# Editing a nanobody against a cupin domain protein

The target was a cupin type-2 domain-containing protein from Lactobacillaceae.

Target sequence: MQVFSGNPEIKQGPERLFAKKFYSLVRLVIPQGTTIKRHRSLMTVTVVAIKGQIVFHTDDEETTLVPGQAIVMEPMEFHWLEAPTEDGEVMVIHGVLAHDKKQNQE

Starting nanobody, numbered sequentially along the chain: QLQLVESGGGLVQAGGSLRLSCTASGSASFMGWFRQGPGKEREFVASIFVLSGSTYYADSVKGRFTISRDNAKNTLYLQMNSLKSEDTAVYYCAAEVIGPYGLPVEHWGKGTRVTVSS

Predicted complex (target, then binder):
């Protein structure tokens, strides 16, 4: 069992907590007024809000995440994040979460 | 860092077959093929998750194309059978790795052209 903790001295940007060949955990610090620009992953992305309010966008939708809420992105979905009202933080997991089943083809 | 080199494109008659190859300079967690036809946006063709071996195909190629990987050669293949004129495109190999700071890094080849004639 390994425990990973964020470094409170990091005030902006990604902080890798761990990275493995097929999945990673990143703490992402987003100061008020910044945007994590539109991007996508070829893998599943899970985002868990841990501080502040994070507005999460796809090309078709948007939602606001508060601490304790999570969103799961399908592979290839373009997305971006912003913290418009206060400083925010999220945990971001990339990887194959389930071996499985649901095929999402475009 | 990761380099992807496609090969195997060319001119082929409708109904024919062609095999594309993509040699990677290192490991990736996900690899796939995308294509861009004349005047169109780049679209998904097929993908493979390296660890599980799970494959996915666009509906337009399912049953005709087969994606596979040779772990020993770090090479991704796309076997294209029963080719149609609408398969004419530049085909791109893509891979994703977990990069510095644990963020994903997409890598793309330069593409290989496939032309299907009637």
């Amino acid at each position: 069992m390994q425990v990973f903790s964020g470094n409170p001295e990091i005030k902006q940007g990604p902080e890798r907590l761990f990275a493995k060949k097929f999945y990673s955990l990143v703490r992402l610090v987003i100061p008020q007024g910044t945007t994590i620009k539109r991007h996508r992953s070829l893998m599943t992305v899970t985002v868990v809000a841990i501080k502040g309010q994070i507005v999460f966008h796809t090309d078709d939708e948007e939602t606001t995440l508060v601490p304790g809420q999570a969103i799961v992105m399908e592979p290839m979905e373009f997305h971006w994040l912003e913290a418009p009202t206060e400083d925010g933080e999220v945990m971001v997991i990339h990887g194959v979460l389930a071996h499985d089943k649901k095929q999402n083809q475009e | 860092q990761l380099q992807l080199v496609e090969s195997g494109g060319g001119l082929v008659q409708a109904g024919g077959s062609l095999r594309l190859s993509c040699t990677a300079s290192g490991s990736a967690s996900f690899m796939g093929w995308f294509r861009q036809g004349p005047g169109k946006e780049r679209e998904f063709v097929a993908s493979i998750f390296v660890l599980s071996g799970s494959t996915y195909y666009a509906d337009s190629v399912k049953g005709r194309f087969t994606i596979s990987r040779d772990n020993a050669k770090n090479t991704l293949y796309l076997q294209m059978n029963s080719l149609k004129s609408e398969d004419t495109a530049v085909y791109y190999c893509a891979a994703e790795v977990i990069g510095p700071y644990g963020l994903p890094v997409e890598h793309w080849g330069k593409g290989t052209r496939v032309t299907v004639s009637s």

All structures and effects on binding described here were computer predictions, not measurements.

## Step 1: S27F/S29D

S27F/S29D left predicted binding essentially unchanged. Two serines in the binder's CDR1 became an aromatic and an acidic residue, but the nanobody could not be placed reliably on the target with or without them. The starting design remained the baseline.

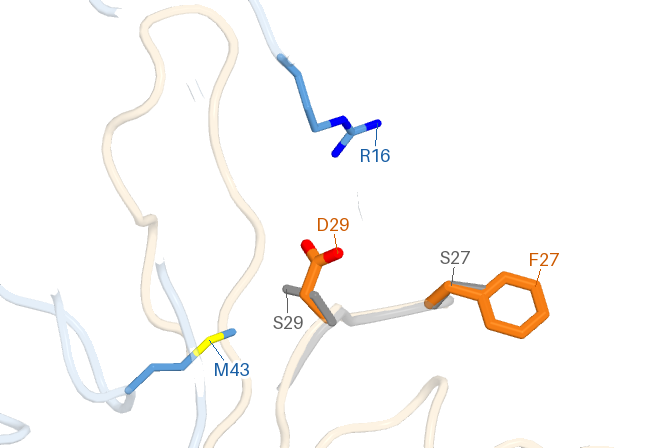
S27F/S29D near target Arg16 and Met43, with the old binder overlaid on the new pose, old side chains in gray, new ones in orange and target residues in blue. Here and below, any dashes link polar atoms that lie close in one sampled model; the description keeps to bonds found in a majority of the models.

## Step 2: L51I/Y56F

With L51I/Y56F, the nanobody was predicted to bind about as well as the baseline. These conservative edits in and beside CDR2 moved a methyl branch and removed a hydroxyl. The binding mode stayed undefined, and neither was kept.

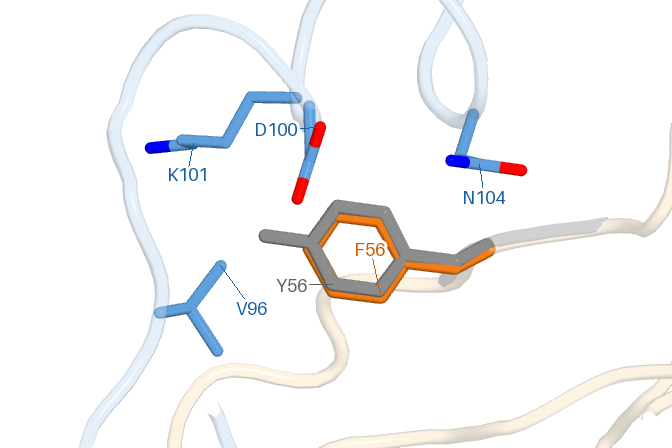
Y56F with target Val96, Asp100, Lys101 and Asn104, the old binder overlaid on the new pose.

## Step 3: S27Y/A94L/P104N

S27Y/A94L/P104N weakened predicted binding and was dropped. It added bulk in CDR1 and at the base of CDR3, and replaced a rigid CDR3 proline with a polar residue. Without a dependable complex, contacts could not explain the loss.

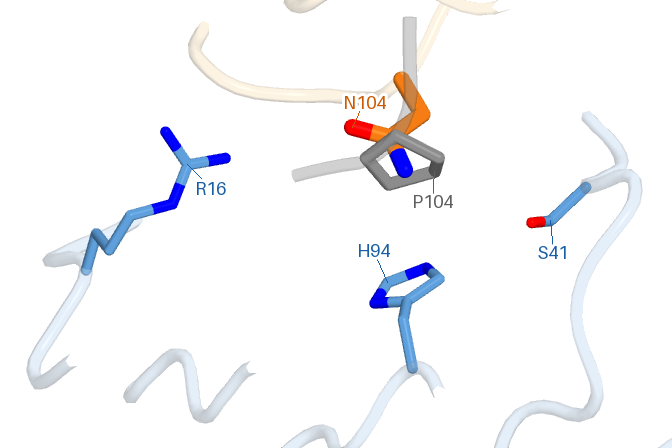
P104N with target Arg16, Ser41 and His94.

## Step 4: S27T/F30N/Y56N

The S27T/F30N/Y56N variant was predicted to bind more weakly than the baseline and was set aside. Exchanging two aromatic rings for small amides may have removed useful hydrophobic surface, though the placement was too uncertain to tell.

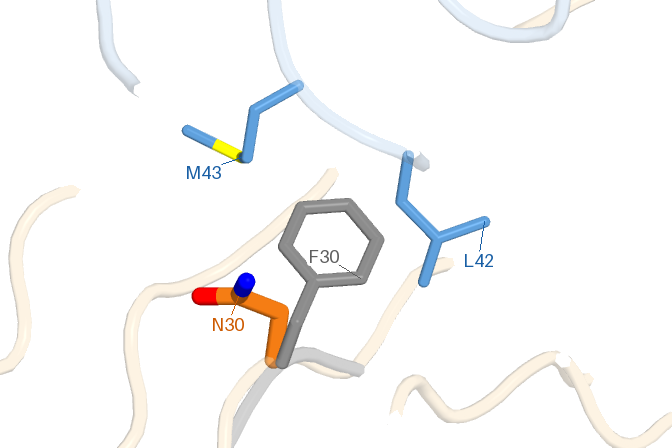
F30N with target Leu42 and Met43, the old binder overlaid on the new pose.

## Step 5: A28L/F30M/Y56M

A28L/F30M/Y56M made no appreciable difference to predicted binding. The same two rings became methionines, which stay hydrophobic and may therefore have been better tolerated than asparagines, although the accompanying edit also differed. No clear pose emerged, and the baseline stood.

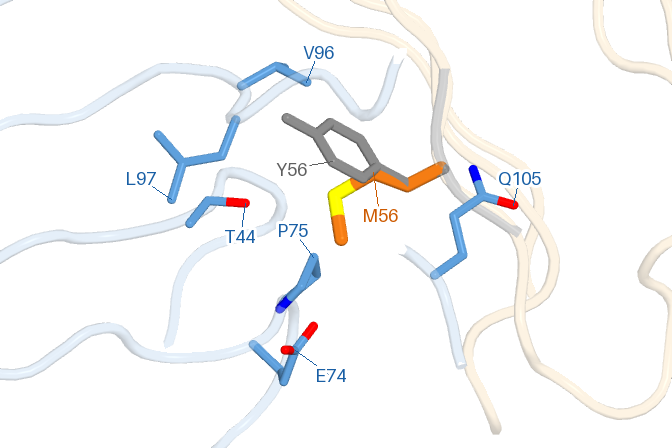
Y56M with target Thr44, Glu74, Pro75 and Val96, the old binder overlaid on the new pose.

## Step 6: F49S/E96M/G102E

For F49S/E96M/G102E, predicted binding was weaker. The binder lost a ring at the start of CDR2, while CDR3 lost one carboxylate and gained another in place of a glycine. Its orientation was still unresolved, leaving the cause unclear, and the edits were discarded.

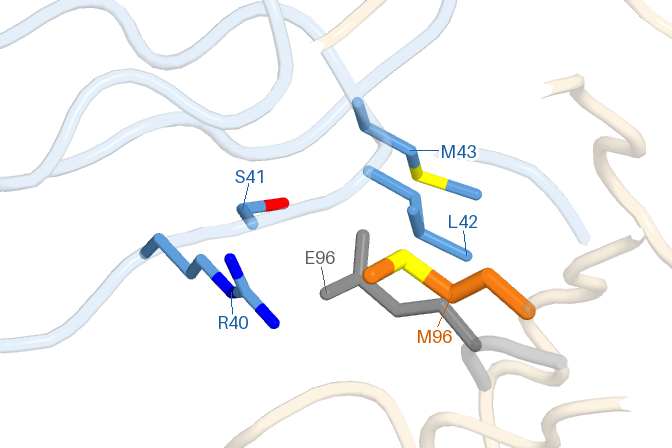
E96M with target Arg40, Ser41, Leu42 and Met43.

## Step 7: F30Y/F49A/E106R

With F30Y/F49A/E106R, the nanobody was predicted to bind far more tightly, and it now adopted a credible pose. Binder Tyr30 hydrogen-bonded to the backbone of target Phe22 and lay against target Met43 and Gly95. Tyrosine suits such a site because it keeps phenylalanine's ring and adds a hydroxyl.

In CDR3, Arg106 hydrogen-bonded to the backbone of target Arg40, despite bringing two positive charges close together. Arginine can donate to a backbone carbonyl, which a charged glutamate cannot. Binder Ala49 made no consistent contact, so any benefit there was probably indirect, perhaps from removing an obstructing ring. The individual contributions could not be separated, and all three edits entered the baseline.

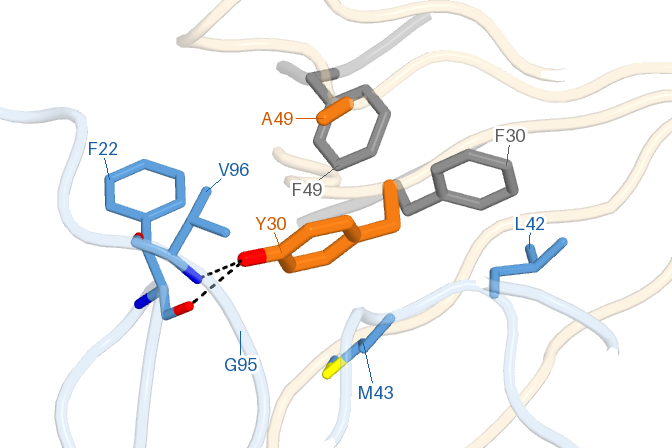
F30Y/F49A with target Phe22, Leu42, Met43, Gly95 and Val96.

## Step 8: I98M/Y101D

I98M/Y101D, both in CDR3, made predicted binding stronger. Ile98 had contacted target Ala19, Tyr23, Ser24 and Met43; Met98 gave up Ala19, kept the rest and reached target His94. A longer, unbranched side chain may have fitted this surface better.

Binder Tyr101 had only grazed target Arg16 and Val26, whereas Asp101 rested against target Pro14, with no salt bridge evident. Either edit could have driven the gain, and both were carried forward.

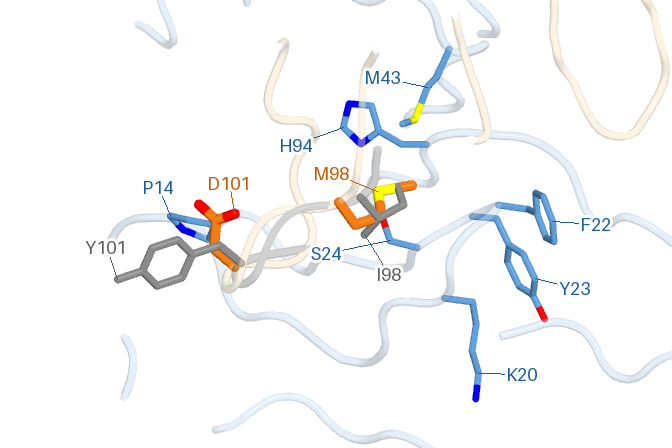
I98M/Y101D with target Pro14, Tyr23, Ser24, Met43 and His94.

## Step 9: L51G/M98F/R106L

After L51G/M98F/R106L, predicted binding was much weaker, so the baseline stayed. Gly51 barely reached target Phe22, against which Leu51 had packed, and binder Ser29 lost its contact with the same ring. Leu106 touched target Leu42 but could not replace arginine's hydrogen bond to the Arg40 backbone.

Phe98 kept methionine's partners and added target Lys21 and Phe22, while binder Tyr30 gained target Leu42. The extra packing apparently did not make up for the losses, or the rigid ring at position 98 was itself a poor fit.

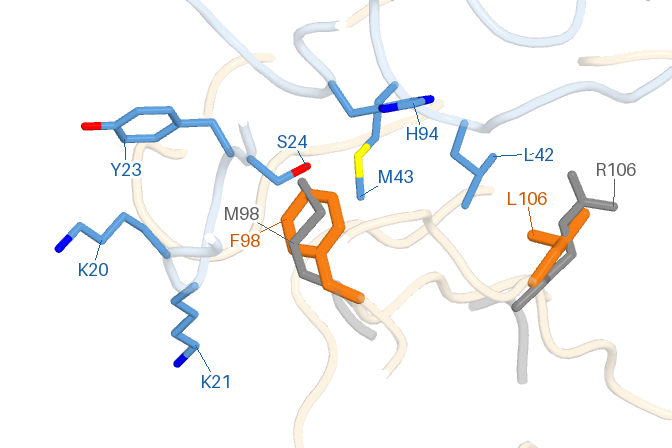
M98F/R106L with target Lys21, Tyr23, Ser24, Leu42, Met43 and His94.

## Step 10: Y30I/E96Y/M98W

The Y30I/E96Y/M98W variant was predicted to bind far more weakly and was not kept. In the baseline, binder Glu96 packed against target Ser41 and Leu42, hydrogen-bonding to the former and to the backbone of the latter. Tyrosine would hardly reproduce that carboxylate's geometry, Ile30 lacked a hydroxyl for the target Phe22 backbone, and Trp98 was much bulkier than methionine. Any of these could have mattered, but the variant had no reliable pose to inspect.

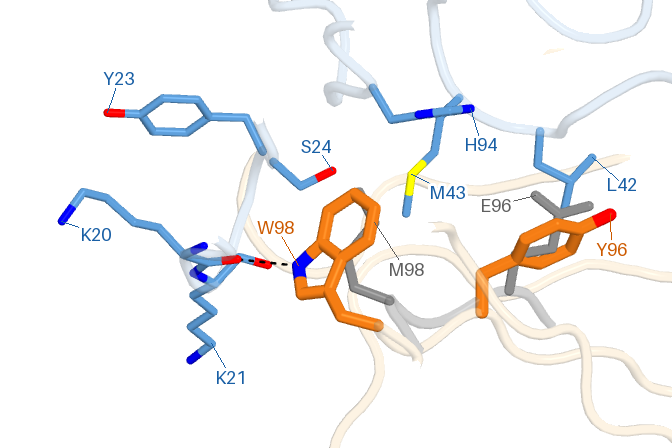
E96Y/M98W with target Tyr23, Ser24, Leu42, Met43 and His94.

## Step 11: A94V/P104S

A94V/P104S sharply weakened predicted binding and was rejected. Binder Pro104 had sat against target Met43 and His94, while Ala94 only brushed target Leu42. Serine may have cost both nonpolar packing and loop rigidity, and valine may have crowded the base of CDR3. The pose became uncertain, so neither idea could be checked, though step 3 had also lost ground with both positions changed.

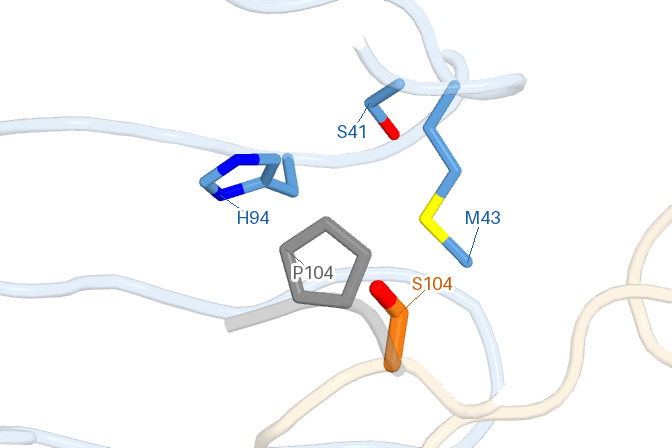
P104S with target Ser41, Met43 and His94.

## Step 12: G32V/L51N/P100L

With G32V/L51N/P100L, predicted binding was far weaker, and the baseline was retained. Binder Gly32 had lain just within reach of target Leu42, perhaps with little room for valine. Asparagine put a polar amide where Leu51 had met target Phe22. Binder Pro100 had hydrogen-bonded through its backbone to target Arg16, and its ring may have held that backbone in position. The variant no longer docked convincingly, leaving these explanations open.

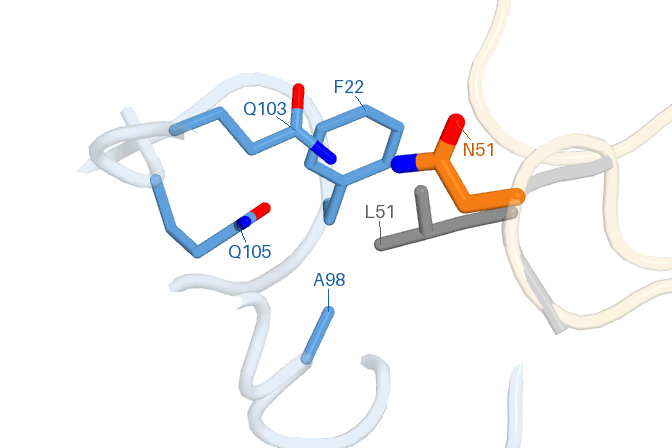
L51N with target Phe22, Ala98, Gln103 and Gln105, the variant overlaid on the earlier design's pose.

## Step 13: D101Y/G102A

D101Y/G102A gave a nanobody predicted to bind much more weakly, and it was dropped. The restored Tyr101 touched target Pro14, as aspartate had. Ala102 kept glycine's backbone hydrogen bond to target Ser24 and added packing on target Arg16 and Ala19, yet the bond between the binder's Pro100 backbone and Arg16 disappeared. The new methyl may have disturbed this part of the interface, although the reversion at 101 could also have been responsible.

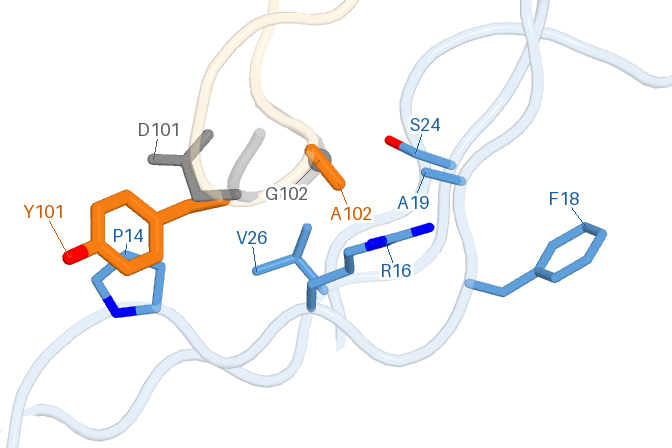
D101Y/G102A with target Pro14, Arg16, Ala19 and Ser24.

## Step 14: S29Q/Y56M

For S29Q/Y56M, predicted binding was weaker than the baseline's, and neither edit was kept. Both positions retained their partners, Gln29 against target Phe22 and Met56 against target Pro75. However, binder Tyr30 stopped packing on Phe22. Its longer neighbor may have shifted that arrangement, or methionine may have covered the proline less well than a flat ring.

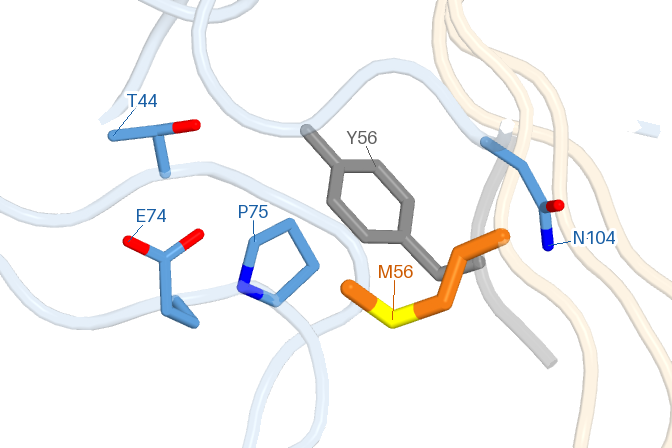
Y56M with target Thr44, Glu74, Pro75 and Asn104.

## Step 15: E96S/P104W

E96S/P104W caused a large drop in predicted binding and was discarded. Serine was probably too short to replace Glu96 at target Ser41 and Leu42, and tryptophan may have been too large for proline's place beside target Met43 and His94. As in steps 10 and 11, which each altered one of these binder positions, no trustworthy pose remained.

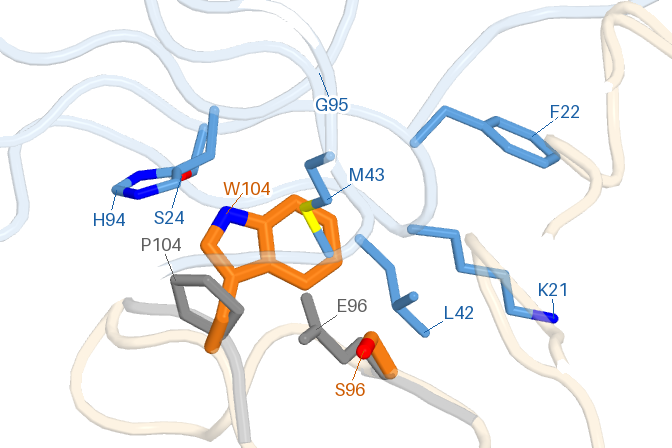
E96S/P104W with target Phe22, Leu42, Met43 and His94, the variant overlaid on the earlier design's pose.

## Step 16: S29F/L51M/G102W

The S29F/L51M/G102W variant was predicted to bind far more weakly, leaving the baseline in place. Binder Ser29 and Leu51 had both contacted target Phe22, and Gly102 had brought its backbone close enough to bond with target Ser24. An indole could plausibly block so close an approach, but the complex was too poorly defined to distinguish this from disruption around Phe22.

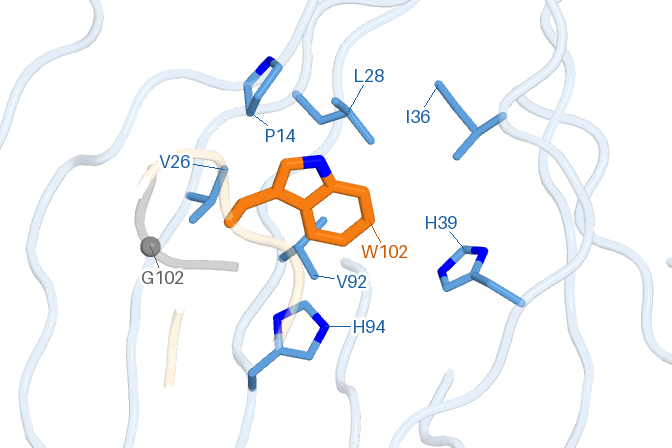
G102W with target Pro14, Val26, Leu28 and His94, the variant overlaid on the earlier design's pose.

## The best design and what the predictions favored

The best design was the baseline set in step 8, carrying F30Y/F49A/I98M/Y101D/E106R. It was predicted to bind far more tightly than the start, with moderate confidence in the modelled interface.

Final sequence: QLQLVESGGGLVQAGGSLRLSCTASGSASYMGWFRQGPGKEREFVASIAVLSGSTYYADSVKGRFTISRDNAKNTLYLQMNSLKSEDTAVYYCAAEVMGPDGLPVRHWGKGTRVTVSS

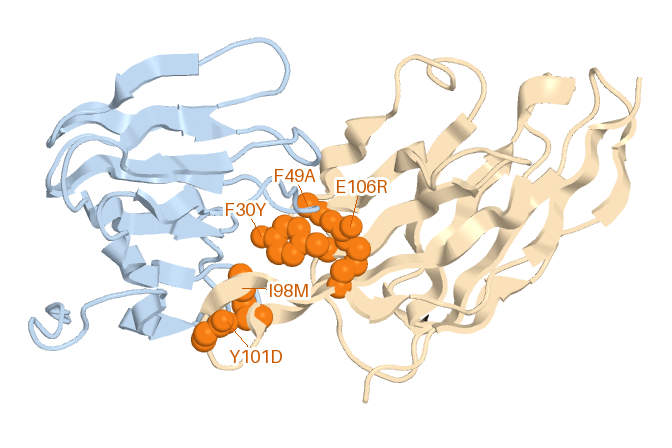
The final complex, with the target in pale blue, the binder in pale orange and side chains that differ from the start as orange spheres.

The predictions favored a binder that combined hydrogen bonds to the target's loop backbone with well-fitted hydrophobic packing. The bonds came from a hydroxyl-bearing ring at position 30, a carboxylate at 96 and an arginine at 106, directed at target Phe22, Ser41 and Leu42, and Arg40, respectively. A flexible methionine at 98 and a compact proline at 104 covered target Met43 and His94. Between them, binder Pro100 and Gly102 offered their backbones to target Arg16 and Ser24, while Asp101 and Leu103 met target Pro14. Around this core, binder Ser29 and Leu51 contacted target Phe22, Tyr56 lay on target Pro75, and framework Phe34 and Phe44 covered target Met76.

Because the edits came in groups, individual preferences remained inferences. With that caution, the predictions argued against adding a side chain at binder position 102, enlarging Ser29, or replacing Tyr30, Leu51, Glu96 or Pro104 in the established interface. They also favored methionine over aromatic bulk at 98, and keeping hydrogen bonds over trading them for extra packing.